The target is the transcriptional regulator CtsR.

Target sequence: MRFKNTSDHIEAYIKAILEQSGIVELQRSQLADTFQVVPSQINYVIKTRFTESRGYLVESKRGGGGYIRIGRIEFSNHHEMLRDLLYSVDEEVSQDIYEDVLKLLFEQELLTRQEMNLLLSVATDRVLGEGASFTRANMLRQLLQEVDRKGK

Starting minibinder: SEALRVLDEIGDTVRARVEAGDVRGGARYHDESINRVMDESPDSLPEPAVLASMEGLFAFMNELLAIIRAQ

A model of the two together, with the target as the first chain:
């Protein structure tokens, strides 16, 4: 049997439910019992694998084994999504975050695969050099604005 | 790195509490400490070494709980 860690199994389980139902609503304690893991591992998986930059919206209720609600972000139109993304861009953008956003734009059919690949190739740390994260942030903000204009 | 040092200290403290017979206290301390580390982290993913250390702590605690449940 090939090695798989429990965190990957939890992620796959949640993704399978999302694929079938569009939303996951479960108690943290029920997930922890299902996978026989400490509760903090559930929080870890959700925080690291189901992020807003990856297109997930997570709601959680504090206290007493509260519910976790995970869904894909619903977009009423591309403009709202692009505006929200633009507001979330920090002064510095890592290569990983830049790649996550471009992948989302491709998945939403706002970029072709060739466009995504070209934009990724010129925005690596190696290419941008010193100050790459600042430059990448400026590039991402410009890209989001241009994509929004084309989506009209 | 500082994050790895903090995780090592968490592991040592959990082990000490478990060895003293305070398994519930150890588990509670682990959950509170890991959640605090995650809450203090930015939205970006931790370094691979930090992720590996966190996975190691989870495996340790989960294995211990499995042994206790088997009794």
């Amino acid at each position: 049997m090939r090695f798989k860690n429990t965190s990957d199994h939890i992620e796959a389980y949640i993704k399978a439910i999302l694929e079938q139902s569009g939303i996951v609503e479960l108690q943290r304690s029920q997930l922890a019992d299902t996978f026989q893991v400490v509760p903090s591992q559930i929080n870890y998986v959700i925080k690291t694998r189901f992020t807003e930059s990856r297109g997930y919206l997570v709601e959680s209720k504090r206290g007493g084994g509260g519910y976790i609600r995970i869904g894909r972000i619903e977009f009423s139109n591309h403009h709202e999504m692009l505006r929200d993304l633009l507001y979330s861009v920090d002064e510095e953008v890592s290569q990983d975050i830049y790649e996550d956003v471009l992948k989302l734009l491709f998945e939403q059919e706002l970029l072709t695969r060739q466009e995504m690949n070209l934009l990724l190739s010129v925005a690596t740390d190696r290419v941008l050099g010193e100050g790459a994260s600042f430059t990448r942030a400026n590039m991402l903000r410009q890209l989001l604005q241009e994509v929004d204009r084309k989506g009209k | 790195s500082e994050a790895l040092r903090v995780l090592d200290e968490i592991g040592d403290t959990v082990r000490a509490r478990v060895e003293a017979g305070d398994v519930r206290g150890g588990a509670r301390y682990h959950d509170e400490s890991i959640n605090r580390v995650m809450d203090e982290s930015p939205d970006s993913l931790p370094e691979p070494a930090v992720l590996a250390s966190m996975e190691g702590l989870f495996a340790f605690m989960n294995e211990l709980l499995a042994i206790i449940r088997a009794q």

Every structure and binding outcome here comes from prediction, and none has been measured.

## Arginine 69 to lysine

In the starting design, our first reference, Arg69 on helix 3 lies against the target's Gln36 and hydrogen-bonds to it. The lysine mutant's predicted affinity probably stays level with the reference. Lysine keeps the hydrogen bond but loses the packing, which apparently matters little. Arginine stays.

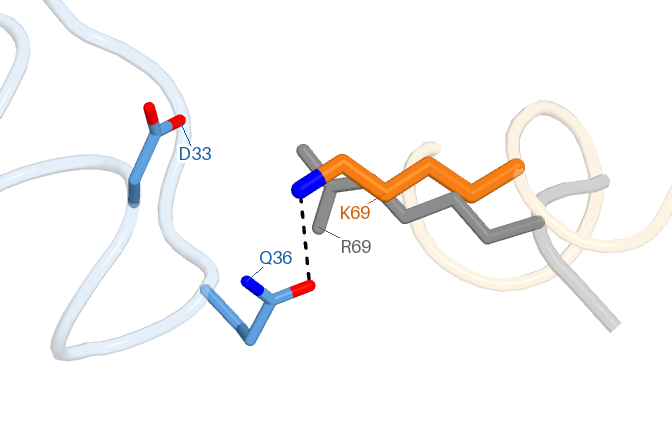
Arginine 69 to lysine near the target's Asp33 and Gln36, with the old side chain gray, the new one orange and target residues blue. Each close-up shows one of several predicted models, with close polar atoms joined by dashes; the text follows the consensus of the predictions, so the two can differ.

## Glutamate 55 to arginine

The binder's Glu55, on helix 3, forms a salt bridge with the target's Arg49, hydrogen-bonds to its Ser7 and Tyr44, and rests against that tyrosine. In the prediction, arginine here seems highly unfavorable to binding. The mutant cannot be placed reliably on the target, likely because a positive charge now faces Arg49.

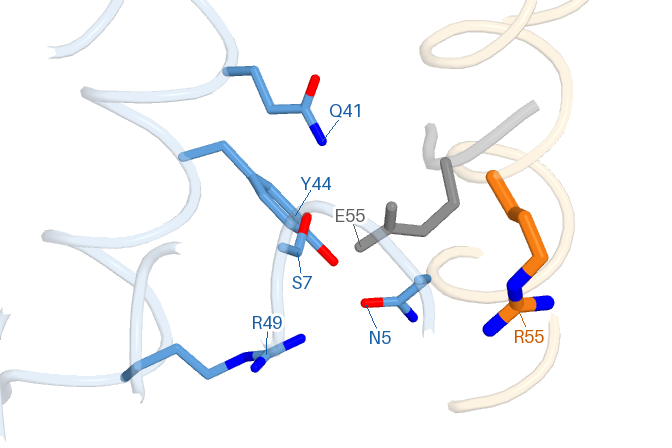
Glutamate 55 to arginine, laid onto the reference pose, with the target's Asn5, Ser7, Gln41, Tyr44 and Arg49.

## Methionine 38 to glycine

Met38, on the binder's helix 2, lies across the target's Asn43, Tyr44 and Lys47, and its backbone hydrogen-bonds to that lysine. With glycine, computed binding comes out far weaker than for the reference. No convincing complex emerges. Removing the side chain presumably leaves a hole in the interface, and glycine may also loosen the helix.

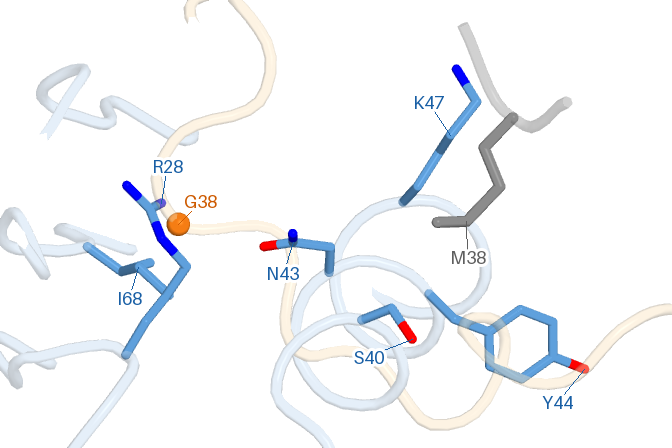
Methionine 38 to glycine, laid onto the reference pose, with target residues including Ser40, Asn43, Tyr44 and Lys47.

## Isoleucine 34 to methionine

Ile34, a turn earlier on helix 2, sits against the target's Ser40. For methionine, the predicted call is better. Met34 itself only grazes Ser40, but the binder's Met38 now reaches that serine, so the benefit may come from how the neighbors settle. This mutant becomes the reference.

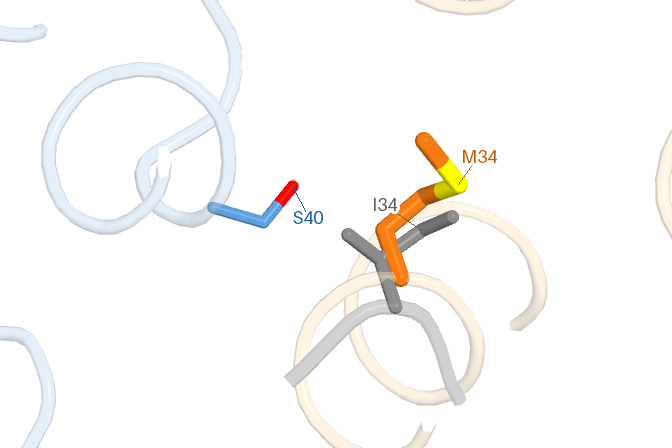
Isoleucine 34 to methionine beside the target's Ser40.

## Methionine 61 to glycine

The binder's Met61, on helix 3, leans on the target's Val38. Consider glycine here, which tends to improve modelled binding. It hardly meets Val38, and the contacts don't explain the gain, though shedding bulk might let the helix seat more easily. Gly61 joins Met34 in the reference.

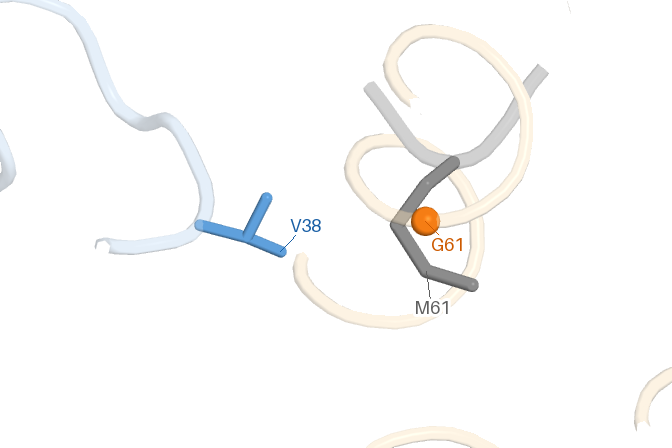
Methionine 61 to glycine beside the target's Val38.

## Glutamate 55 to glutamine

This replacement keeps the shape of the binder's Glu55, which engages the target's Ser7, Tyr44 and Arg49, but removes its charge. The mutant's computed affinity probably sinks far below the reference. Gln55 holds no lasting contact with the target. Together with the arginine result, this suggests that the negative charge opposite Arg49 is what counts.

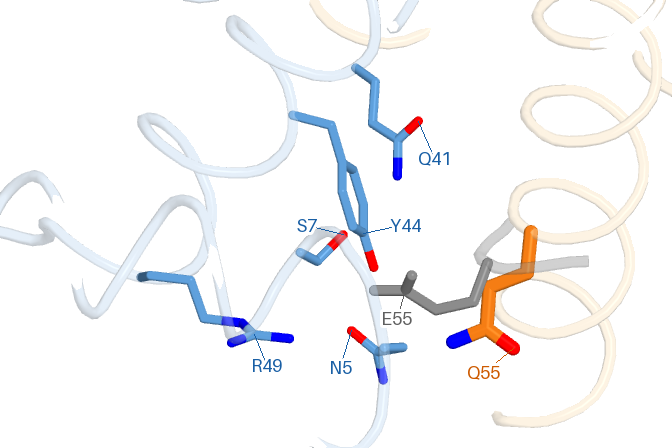
Glutamate 55 to glutamine among the target's Asn5, Ser7, Gln41, Tyr44 and Arg49.

## Phenylalanine 58 to tyrosine

Phe58, on the binder's helix 3, nestles against the target's Ser40, Gln41 and Tyr44. It seems that tyrosine is unfavorable to predicted binding. The ring keeps those partners and adds the target's Val38, and the binder's Ser41 gains a backbone hydrogen bond to the target's Lys47. However, the binder's Met38 loses the target's Ser40 and Asn43, so accommodating the hydroxyl may disturb nearby packing.

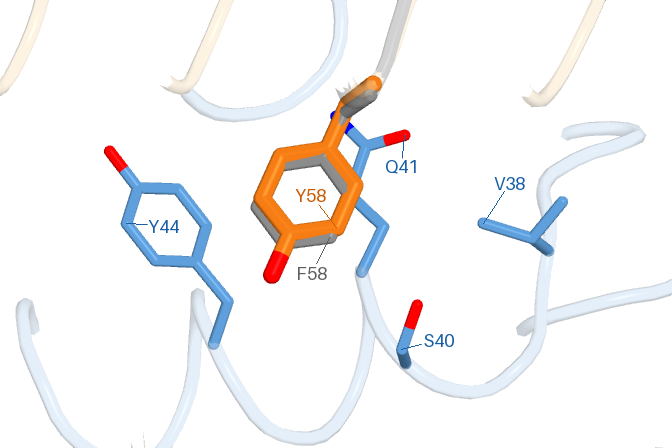
Phenylalanine 58 to tyrosine with the target's Val38, Ser40, Gln41 and Tyr44.

## Leucine 51 to alanine

The binder's Leu51, early in helix 3, touches the target's Tyr44. With alanine, modelled binding comes out stronger than for the reference. Ala51 scarcely reaches the tyrosine, and the binder's Glu55 loses its hold on it too. In exchange, the binder's Asp31 and Leu45 pack against the target's Ser40 and Arg49 respectively, and its Ser41 backbone hydrogen-bonds to the target's Lys47. The smaller residue may allow a better overall fit. Ala51 is carried forward.

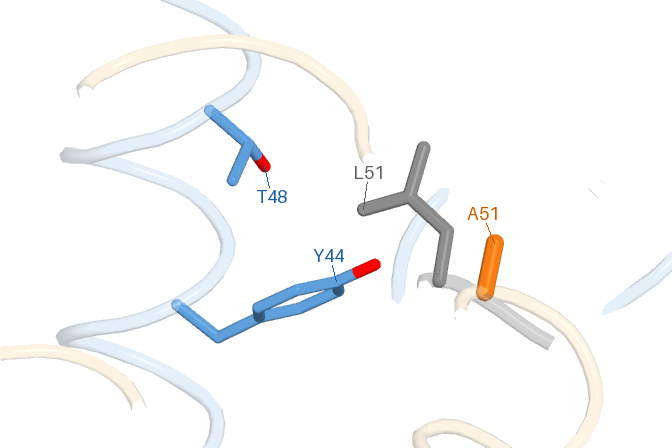
Leucine 51 to alanine near the target's Tyr44 and Thr48.

## Methionine 38 to tryptophan

The binder's Met38 now spans the target's Ser40, Asn43, Tyr44 and Lys47. For tryptophan, the computed call is worse. It keeps Tyr44 and Lys47, backbone hydrogen bond included, but trades Ser40 and Asn43 for the target's Thr48. The binder's Leu65 also leaves the target's Val38, suggesting that the ring is too bulky for this site.

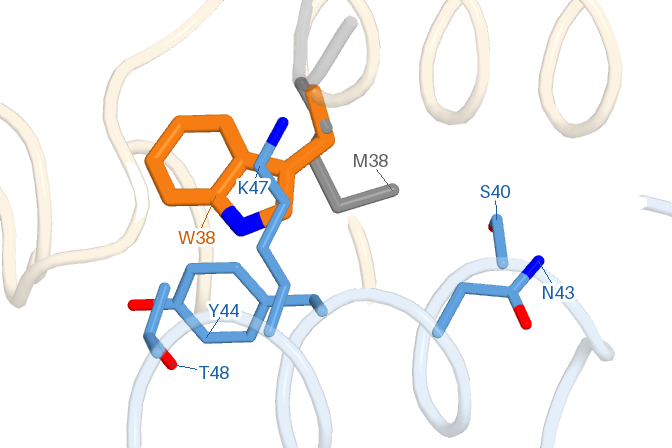
Methionine 38 to tryptophan with the target's Ser40, Asn43, Tyr44, Lys47 and Thr48.

## Serine 41 to methionine

The binder's Ser41, in the loop after helix 2, hydrogen-bonds through its backbone to the target's Lys47. Consider methionine, which tends to leave predicted binding alone. The bond persists, presumably because it asks little of the side chain. The reference keeps serine.

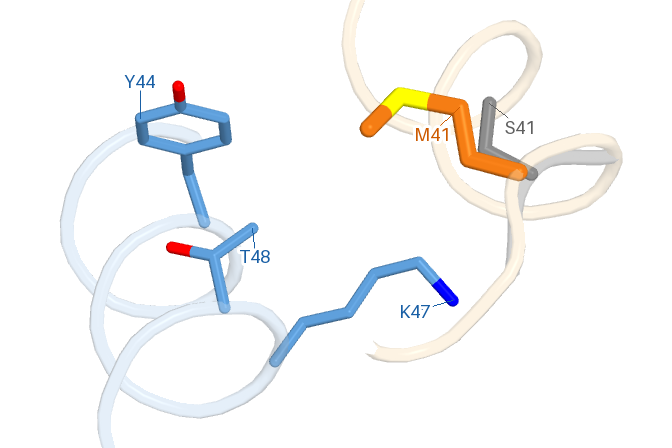
Serine 41 to methionine, with the old binder laid onto the new pose, near the target's Tyr44, Lys47 and Thr48.

## Asparagine 35 to glutamine

Asn35, on the binder's helix 2, touches the target's Ser40 and hydrogen-bonds to its Asn43. The glutamine mutant's expected affinity probably stays level with the reference. The longer amide keeps the bond and shifts its packing to Asn43, while the binder's Asp31 stops packing against Ser40. Preserving the hydrogen bond may be enough. Asparagine is retained.

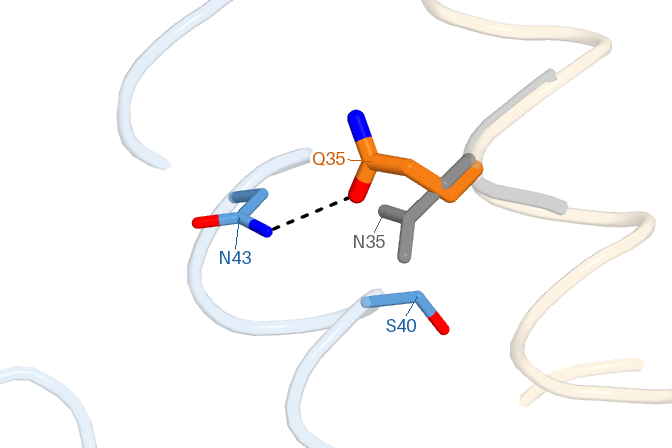
Asparagine 35 to glutamine beside the target's Ser40 and Asn43.

## Methionine 38 to isoleucine

Here a branched side chain replaces the binder's Met38 against the target's Ser40, Asn43, Tyr44 and Lys47. The replacement seems inconsequential for modelled binding. Ile38 loses only Asn43, and the binder's Asp39 gains a backbone hydrogen bond to Lys47. Set beside glycine and tryptophan, this points to a preference for a medium-sized hydrophobic residue. Methionine stays.

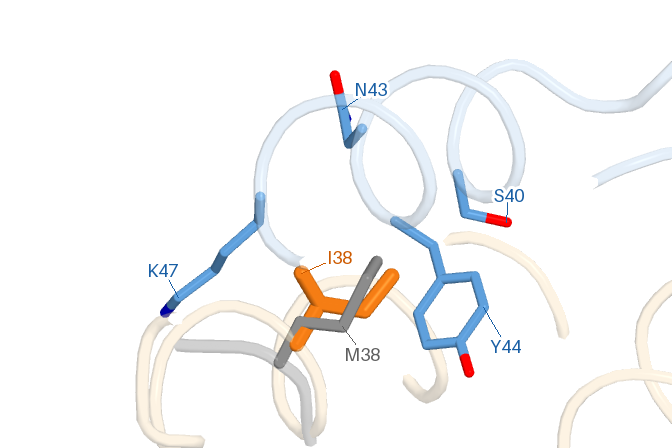
Methionine 38 to isoleucine with the target's Ser40, Asn43, Tyr44 and Lys47.

## Methionine 54 to tryptophan

Met54, on the binder's helix 3, rests on the target's Tyr44. With tryptophan, predicted binding comes out about equal to the reference. The ring meets the same tyrosine, while the binder's Asp31 loses its packing against the target's Ser40. There appears to be room for bulk here but no reward, and the reference is unchanged.

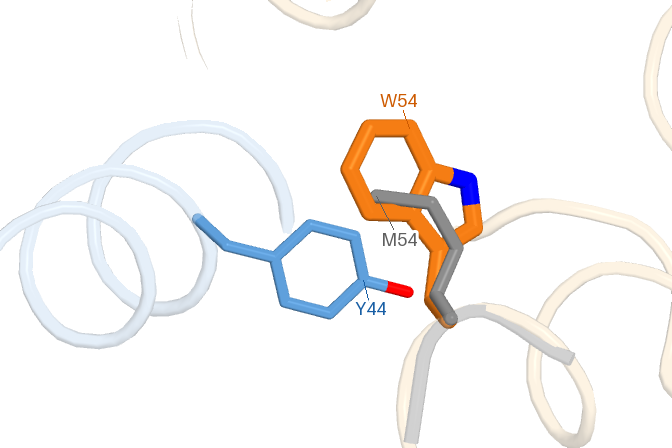
Methionine 54 to tryptophan beside the target's Tyr44.

## Phenylalanine 58 to glutamine

A polar amide replaces the binder's Phe58 ring against the target's Ser40, Gln41 and Tyr44. The predicted call is far worse. Gln58 keeps the latter two but loses Ser40, and the binder's Leu45, Pro46 and Glu55 lose their packing against the target's Arg49, Tyr44 and Asn5 respectively. Given the tyrosine result, the site seems to want a fully nonpolar ring.

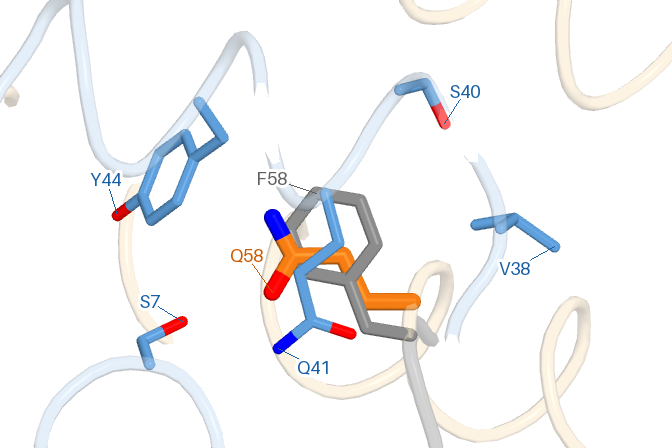
Phenylalanine 58 to glutamine with the target's Ser7, Val38, Ser40, Gln41 and Tyr44.

## Arginine 69 to isoleucine

In the current reference, Arg69 forms a salt bridge with the target's Asp33 and a hydrogen bond with its Gln36. Consider isoleucine, which tends to leave computed binding alone. It finds no stable partner on the target, so those polar contacts probably add little, perhaps because water competes for them. Arginine remains.

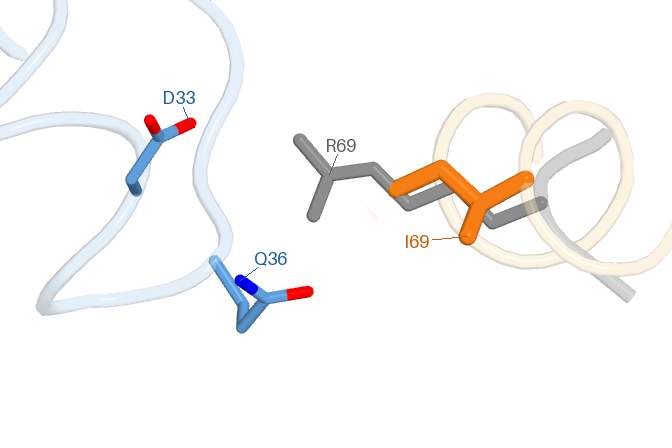
Arginine 69 to isoleucine near the target's Asp33 and Gln36.

## Arginine 69 to serine

Serine puts a short polar side chain where the binder's Arg69 reaches the target's Asp33 and Gln36. This mutant's predicted affinity probably stays level with the reference. Ser69 makes no persistent target contact, which supports the reading that the position is peripheral. The replacement is not kept.

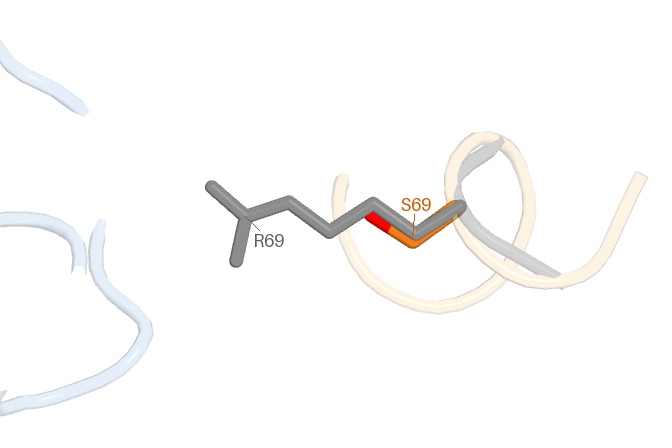
Arginine 69 to serine, with the old binder laid onto the new pose and no target residue close enough to draw.

## What the predictions favor

The best design carries isoleucine 34 to methionine, methionine 61 to glycine and leucine 51 to alanine, and is predicted to bind far better than the start.

Its sequence: SEALRVLDEIGDTVRARVEAGDVRGGARYHDESMNRVMDESPDSLPEPAVAASMEGLFAFGNELLAIIRAQ

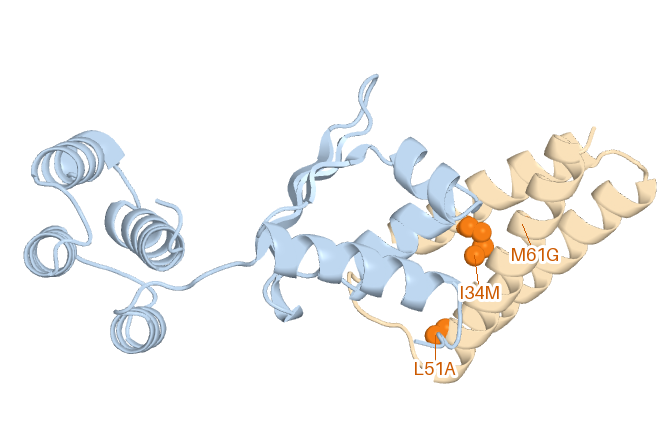
The whole final complex, with the target pale blue, the binder pale orange and the side chains that differ from the start as orange spheres.

Of the binder positions tested, three appear to carry the interface. The predictions favor a negatively charged glutamate at 55, facing the target's Arg49 and Ser7; phenylalanine at 58, against its Ser40, Gln41 and Tyr44; and a medium-sized hydrophobic residue at 38, methionine or isoleucine, against its Tyr44 and Lys47. Around these, the binder's Asp31, Asn35 and Asn62 supply hydrogen bonds, though only 35 is varied, and either amide serves there.

The predictions also favor methionine at binder position 34 and small residues at 51 and 61, even though each makes less direct contact than its predecessor. Positions 41, 54 and 69 tolerate the replacements tried. What they disfavor is neutralizing or reversing the charge at 55, adding polarity at 58, and either emptying or overfilling the space at 38.